# Fitting a nanobody to a helical face of the RsbU N-terminal domain

The site on this target mixes hydrocarbon side chains with charged and polar ones, mostly along helices. A binder has to cover enough of that surface to hold on, without stripping water from charges it cannot compensate. The target was an RsbU phosphoserine phosphatase N-terminal domain-containing protein from Nocardioides, and the binder a 124-residue nanobody (VHH). All structures and outcomes here came from computation, not from measurement.

Target sequence: MAGDVTDPLERFRLDYAPLLLRHLARRDESGLQAAYQLGRRAMQESVGLLDVVRVHNDLFLEVLATVRHLDEVLDLTETASTLLIDLVASFEVAQRGFMDARRGAQPE

Starting binder: QVQLQESGGGLVQPGSSLRLSCAASGFLLILYVMHWVRQAPGKGPEWVSSIAWFGGITNYATSVKGRFSISRDNPSKTLYLQMNSLRPEDSAVYYCAARLPGPSPGSSLDFDYRGQGTQVTVSS

Folding the sequences together gives this model.
Amino acid sequence: MAGDVTDPLERFRLDYAPLLLRHLARRDESGLQAAYQLGRRAMQESVGLLDVVRVHNDLFLEVLATVRHLDEVLDLTETASTLLIDLVASFEVAQRGFMDARRGAQPE
Amino acid sequence: QVQLQESGGGLVQPGSSLRLSCAASGFLLILYVMHWVRQAPGKGPEWVSSIAWFGGITNYATSVKGRFSISRDNPSKTLYLQMNSLRPEDSAVYYCAARLPGPSPGSSLDFDYRGQGTQVTVSS
Repeated sequence: MAGDVTDPLERFRLDYAPLLLRHLARRDESGLQAAYQLGRRAMQESVGLLDVVRVHNDLFLEVLATVRHLDEVLDLTETASTLLIDLVASFEVAQRGFMDARRGAQPE
Repeated sequence: QVQLQESGGGLVQPGSSLRLSCAASGFLLILYVMHWVRQAPGKGPEWVSSIAWFGGITNYATSVKGRFSISRDNPSKTLYLQMNSLRPEDSAVYYCAARLPGPSPGSSLDFDYRGQGTQVTVSS
């Protein structure tokens, strides 16, 4: 069956790819909040943390396959990791929110 | 240093085919949506075609659809335009151009990088 954008994981992949590619090109903080928000949406749609990381790695490896110089690999990896950290940070915040709600610590 | 360098232009007769190439250096081609834009003497620039970073999504101006085919080879950092059934109105300087990812901007002419162009002349 041709592409199914109702699949939450495939939708995440389609939305994350341009964020990653833009971040690798710009090498600044302009995409970090968008990555964080996409991670929150993915989690709300029941996309797991491991699946999100696998998508990141799959896309990043496609980029690395076009790289010819090893010094560029190091630079790209450092840049990609900053986006990955903010992508997965949403899962950490949600876990703290869940734990706080169970203890009744969160404002209601 | 970023460069886009077009080649493959020439003087051909109507109905002929040409294949343009664009070699990129100084940046990773895969990160960008790539475009062809053309400009005839005394006229404004006209967007021709675009191709998404992995090559699965292509768009064409109505004037060239069905005759032109865009493609890219990300490892070799090369963009192509196959031009078939050439017409005199296709005569122009053809430029390759790069834009960071976003909605496909079929009519946008604001690019991050642009080459120096290659002349295509279709005349009997």

Residues are numbered sequentially along each chain, not by an antibody scheme. Each trial was compared with its parent, the best design up to that point.

## Trial 1: L28G

Binder L28, in CDR1, lay against target V67, E72 and L76, and this change removed its side chain. Against the target, the L28G variant was predicted to perform far worse than the parent. It could not be placed reliably on the site. Glycine probably gave up a nonpolar contact and may also have loosened the loop.

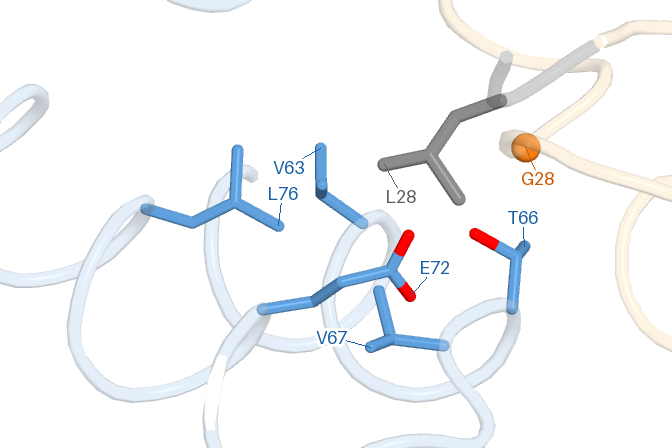
L28G beside target V67, E72 and L76, with the old side chain in gray, the new residue in orange and target residues in blue. The close-ups each come from a single predicted structure, whose polar contacts are dashed; only those that persist from model to model count as bonds in the text.

## Trial 2: L28N and I30L

Two CDR1 residues changed together: L28, which touched target V67, E72 and L76, became asparagine, and I30, which touched target V63 and T66, became leucine. The pair was a large loss for predicted binding. No dependable complex emerged. Either the polar amide at 28 or the shifted branch at 30 could have been responsible, and this trial did not separate them.

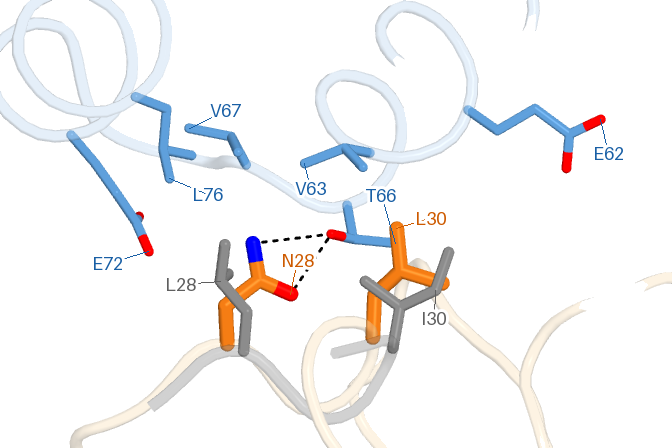
L28N and I30L with target V63, T66, V67, E72 and L76.

## Trial 3: L28E and I30Y

The same binder residues, covering the target patch from V63 and T66 to L76, became glutamate and tyrosine. In the prediction, this variant engaged the target far less strongly than the parent did. Its position on the target was uncertain. A carboxylate near target E72 and a bulky ring against target V63 were both plausible costs, though neither was isolated here.

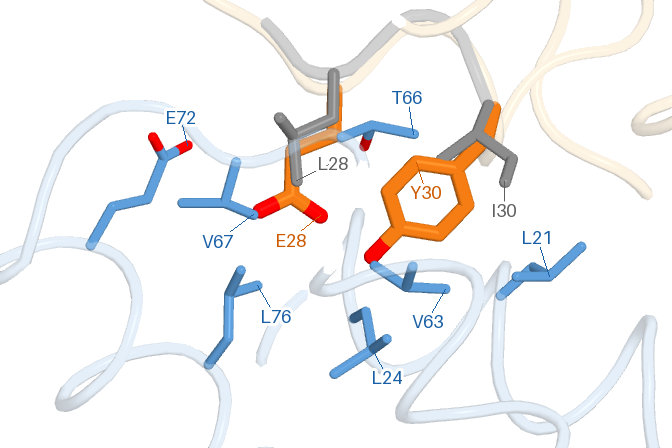
L28E and I30Y, laid onto the parent's pose, with target V63, T66, V67, E72 and L76.

## Trial 4: L31I

Binder L31 in CDR1, nestled among target L21, L24, A25 and V63, was exchanged for its isomer isoleucine. Relative to the parent, L31I made the nanobody a much poorer predicted binder. The model gave no trustworthy contacts. Since size and nonpolar character were preserved, shape was the likely cause: isoleucine branches next to the backbone and may not have fitted between the target helices.

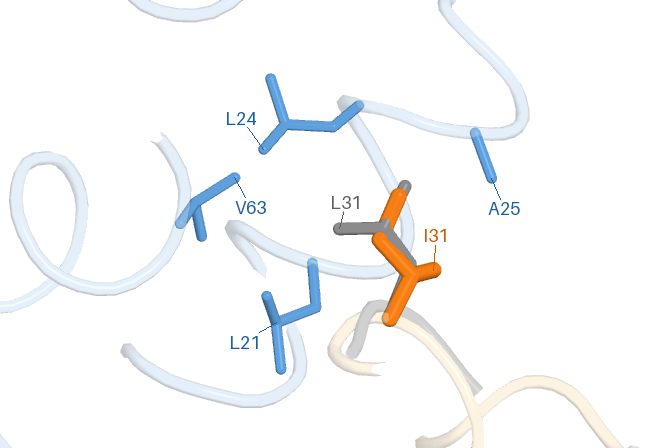
L31I among target L21, L24, A25 and V63.

## Trial 5: L28T

Threonine replaced binder L28, the contact to target V67, E72 and L76. With L28T, the complex was expected to form far less readily. No bound arrangement was well supported. Threonine is shorter than leucine and carries a hydroxyl, so it probably covered those nonpolar surfaces poorly. The starting design remained the parent.

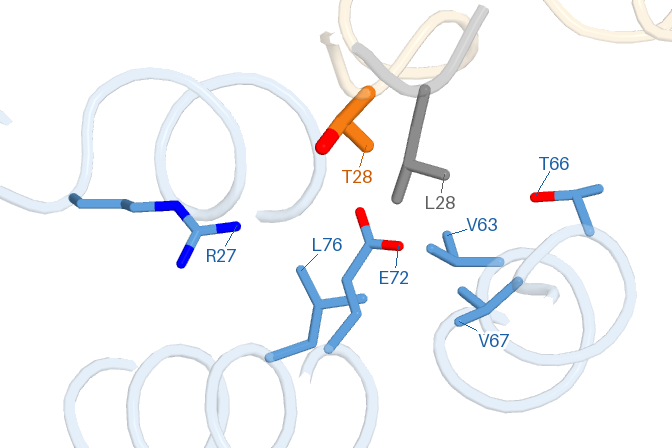
L28T, laid onto the parent's pose, near target V67, E72 and L76.

## Trial 6: G106D and S107F

Binder G106 and S107, in CDR3, had no consistent contact with the target and became aspartate and phenylalanine. Together, the changes were a gain for predicted binding, and both were carried forward. Neither new residue touched the target consistently, so the contacts did not explain the result. An effect on loop conformation was possible, but could not be assigned to either change.

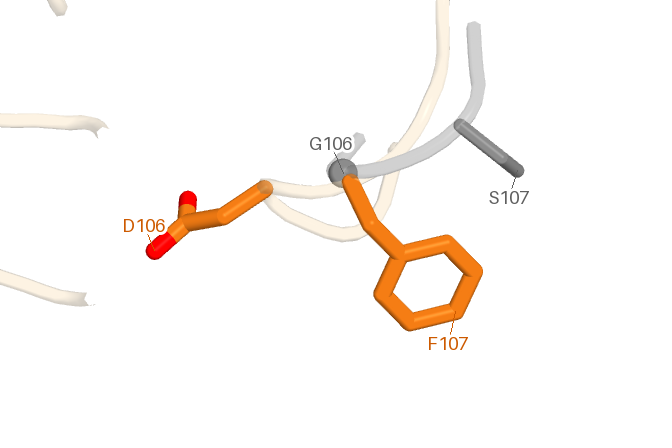
G106D and S107F, with no target residue near enough to be drawn.

## Trial 7: I57P

Binder I57 in CDR2, which made no lasting target contact, became proline. Against the target, the I57P variant was computed to perform about on par with the parent, and it was not kept. P57 also stayed out of the interface. The position apparently tolerated proline's restricted backbone without benefiting from it.

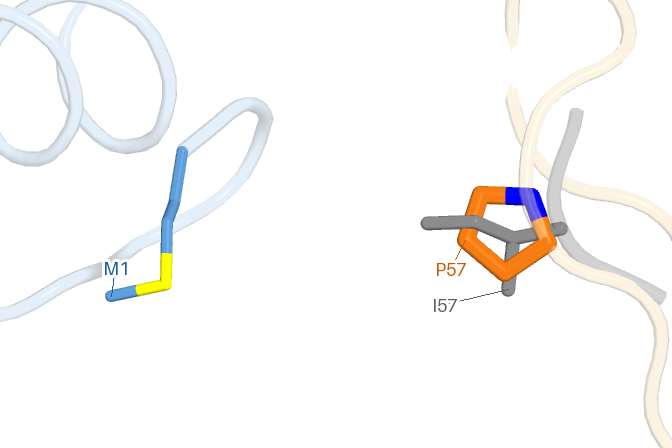
I57P with target M1.

## Trial 8: F54M

Binder F54 in CDR2 rested its ring on target L59 and E62, and was replaced by flexible methionine. F54M was roughly binding-neutral in the prediction and was not carried forward. M54 kept the contact with target E62, while binder W53 picked up target L59. That sharing of the surface may have made up for the missing ring.

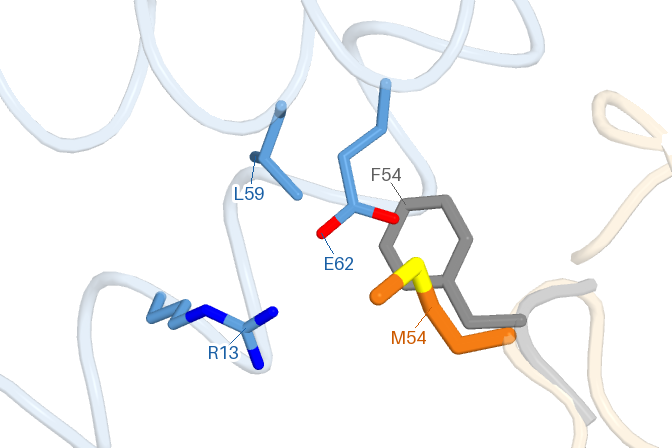
F54M with target R13, L59 and E62.

## Trial 9: L28Q

In the current parent, binder L28 touched target V67 and L76, and here it became glutamine. The modelled L28Q variant engaged the target much less strongly than the parent did. It had no reliable placement. Glutamine has the length to reach as far as leucine, which suggested that the patch needed a hydrocarbon tip as well as reach.

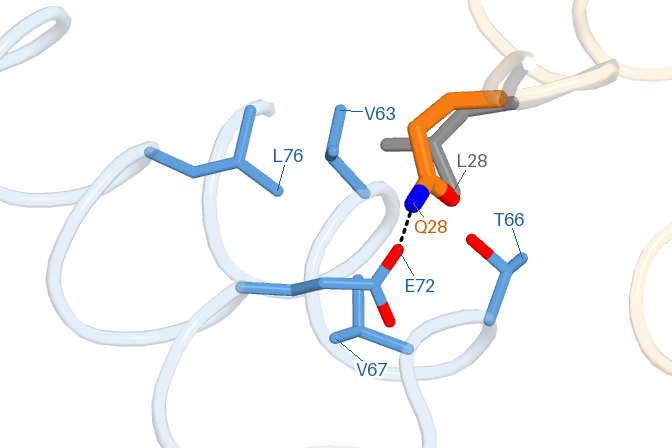
L28Q beside target V67, E72 and L76.

## Trial 10: P101Y

Binder P101 in CDR3 sat against target P18 and L21, with its backbone hydrogen-bonded to target R22. Relative to the parent, changing it to tyrosine made the nanobody a poorer predicted binder. Y101 retained the hydrogen bond and the P18 contact but lost L21. Proline's compact ring probably fitted against the helix in a way that the projecting aromatic ring could not.

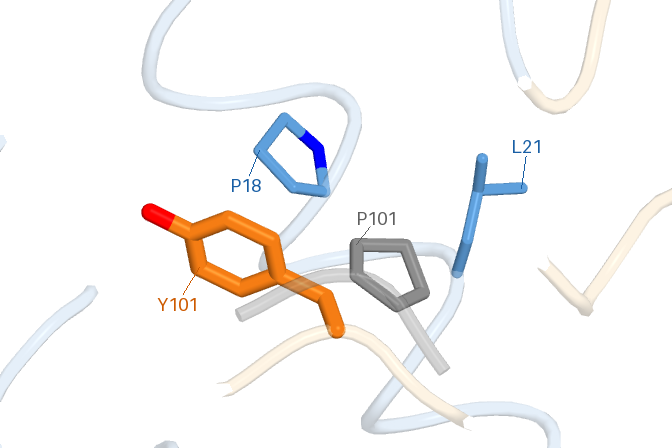
P101Y against target P18 and L21.

## Trial 11: I30V

Binder I30, lying on target V63 and T66, was shortened by one carbon to valine. With I30V, the complex was expected to form more readily, and the change joined G106D and S107F in the parent. V30 touched the same target residues, so the contacts alone did not account for the gain. Valine keeps the branch next to the backbone and may simply have sat more comfortably in a tight space.

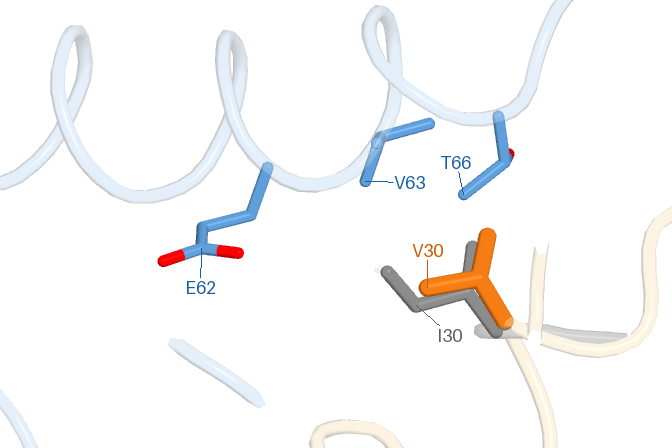
I30V with target E62, V63 and T66.

## Trial 12: F54Y

This change added a hydroxyl to binder F54, whose ring touched target L59 and E62. Against the target, the F54Y variant was predicted to perform about as well as the parent, and it was not kept. The neighbouring CDR2 aromatics traded places: Y54 lay on target A17, P18 and L21, while binder W53 left A17 and P18 for L59 and E62. Both patches stayed covered, which probably explained the even result.

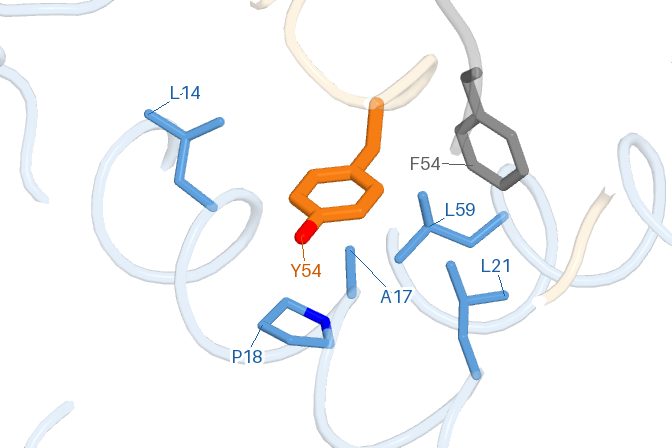
F54Y, with the parent laid onto the new pose, near target A17, P18, L21 and L59.

## Trial 13: L100D

Binder L100 in CDR3, which leaned on target A25 and R26, became aspartate. L100D was a large loss for computed binding. D100 formed a salt bridge with target R26, but leucine's nonpolar contacts were gone. Elsewhere, binder P101 gained packing against target R22, and binder W53 lost target A17. The ion pair probably could not repay the lost packing and the cost of partly dehydrating a carboxylate.

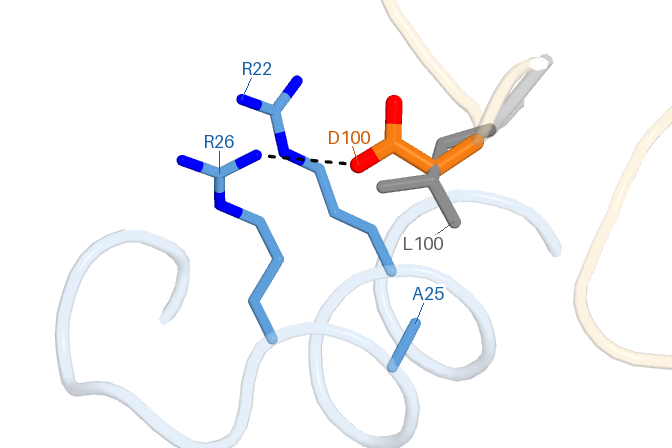
L100D with target R22, A25 and R26.

## Trial 14: L28N

Asparagine replaced binder L28 at target V67 and L76, this time as a single change. The L28N variant was predicted to engage the target far less strongly than the parent did. The model did not settle on a credible complex. Asparagine resembles leucine in outline but is polar, which pointed to a need for nonpolar surface here.

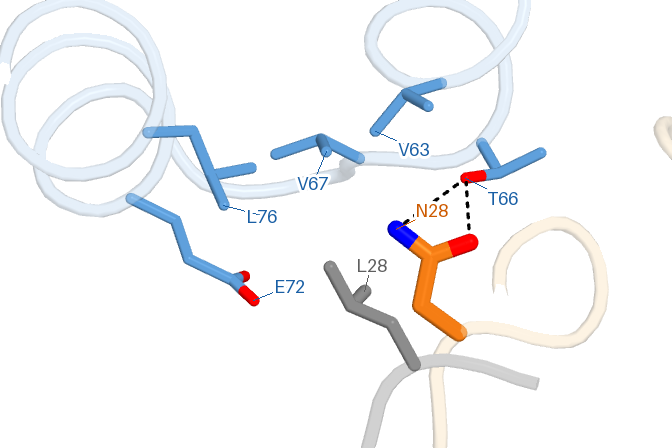
L28N near target V67, E72 and L76.

## Trial 15: V30L

Binder V30, in contact with target V63 and T66, became leucine. Relative to the parent, V30L made the nanobody a far poorer binder in the calculation. Its contacts could not be assigned with confidence. Isoleucine had been accommodated here and has the same size, so the likely problem was leucine's branch, which puts bulk farther from the backbone.

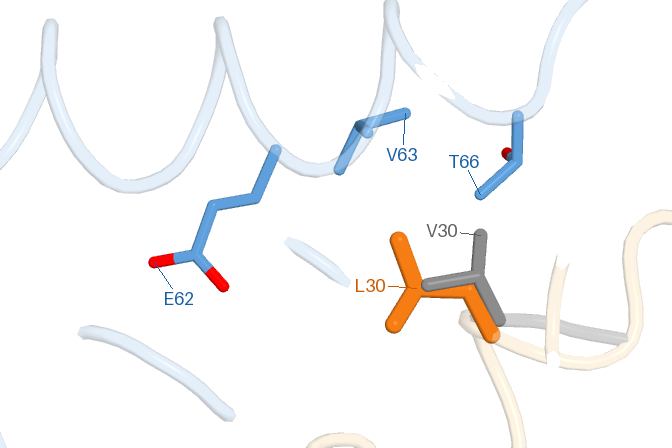
V30L with target E62, V63 and T66.

## Trial 16: L31M and G102A

Binder L31, among target L21, L24, A25 and V63, became methionine, while G102 in CDR3, which only grazed target R22, became alanine. With both changes, the complex was expected to form much less readily.

M31 kept target L24 and A25 but lost L21 and V63, and A102 just brushed target P18. Binder L100 also lost target A25, while binder L28 gained target E72 and framework P75 gained a backbone hydrogen bond to target R68. Losing the bridge between helices at position 31 was a plausible cause, although G102A may have contributed.

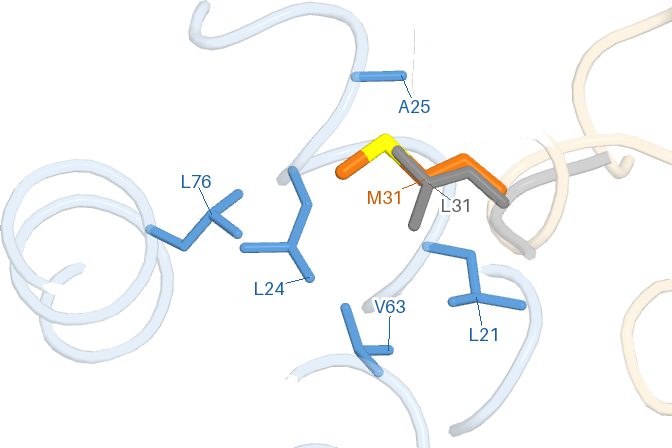
L31M among target L21, L24, A25, V63 and L76.

## Trial 17: W53Y

Binder W53 in CDR2 covered target A17, P18 and L21, and was replaced by tyrosine. Against the target, the W53Y variant was predicted to perform better than the parent, and the change was carried forward. Y53 kept A17 and L21 but no longer touched P18. No added contact explained the gain, though the smaller ring may have sat more easily against the helix.

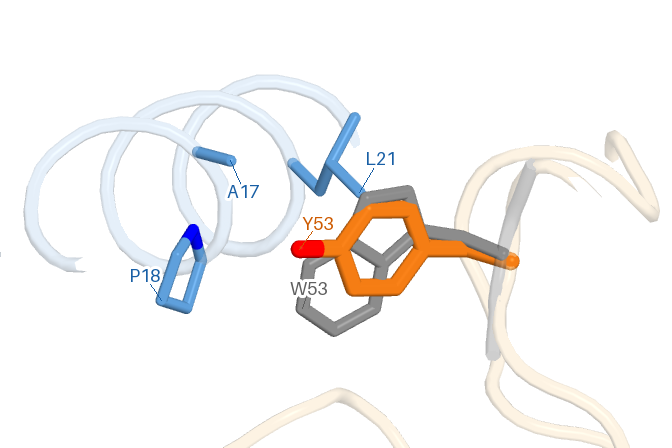
W53Y against target A17, P18 and L21.

## Trial 18: P101V

Valine replaced binder P101, which touched target P18 and L21 and made a backbone hydrogen bond to target R22. P101V was a large loss for predicted binding. Like tyrosine before it, V101 kept P18 and the hydrogen bond while losing L21. That a small replacement also fell short suggested that proline's ring shape or backbone restraint mattered more than size alone.

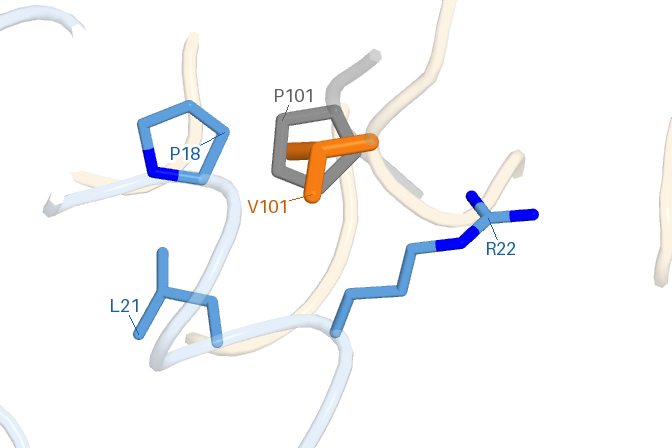
P101V with target P18, L21 and R22.

## Trial 19: V30Y

Binder V30, on target V63 and T66, was enlarged to tyrosine. As modelled, the V30Y variant engaged the target far less strongly than the parent did. No convincing bound position was found. The ring was probably too large for a spot where valine had outperformed both isoleucine and leucine.

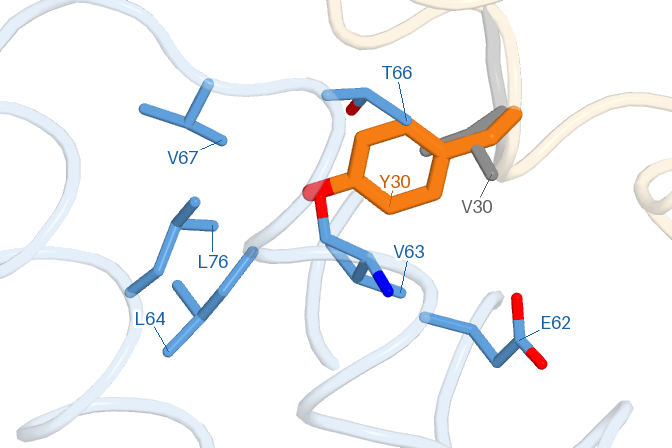
V30Y, laid onto the parent's pose, with target E62, V63, T66 and V67.

## The resulting design and the target's preferences

The best design was the variant from trial 17, carrying I30V, W53Y, G106D and S107F. Its predicted binding was far better than that of the starting design, and its interface was modelled with confidence.

Final binder: QVQLQESGGGLVQPGSSLRLSCAASGFLLVLYVMHWVRQAPGKGPEWVSSIAYFGGITNYATSVKGRFSISRDNPSKTLYLQMNSLRPEDSAVYYCAARLPGPSPDFSLDFDYRGQGTQVTVSS

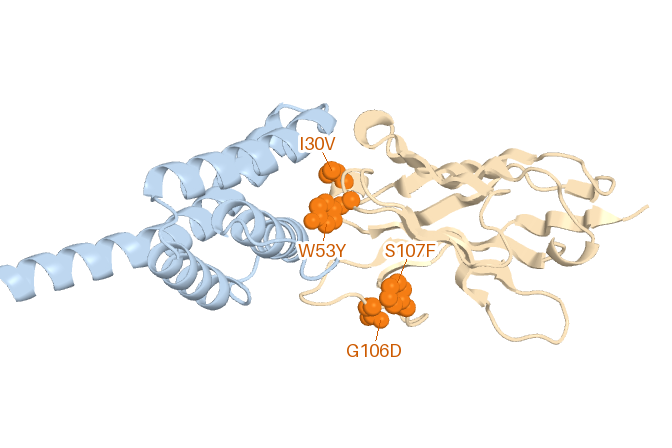
The whole final complex, with the target in pale blue, the binder in pale orange and side chains that differ from the start as orange spheres.

The predictions favored closely fitted aliphatic side chains in the binder's CDR1: L28 on target V67 and L76, the small β-branched V30 on target V63 and T66, and L31 linking target L21, L24 and A25 to V63. In CDR3, they favored L100 against target R22, A25 and R26, and P101 on target P18 and L21 with its backbone hydrogen bond to R22. Framework N74 and P75 also touched target T66, but were not varied.

CDR2 was more forgiving. Tyrosine was preferred to tryptophan at binder position 53, over target A17 and L21, while phenylalanine, methionine and tyrosine served about equally at 54. Binder D106 and F107 were favored as a pair, for reasons the contacts did not reveal.

The predictions argued against glycine or polar residues at binder position 28, leucine or tyrosine at 30, isoleucine at 31, and tyrosine or valine in place of P101. Even beside the target's arginines, they preferred leucine's nonpolar contact at 100 to a salt bridge from aspartate.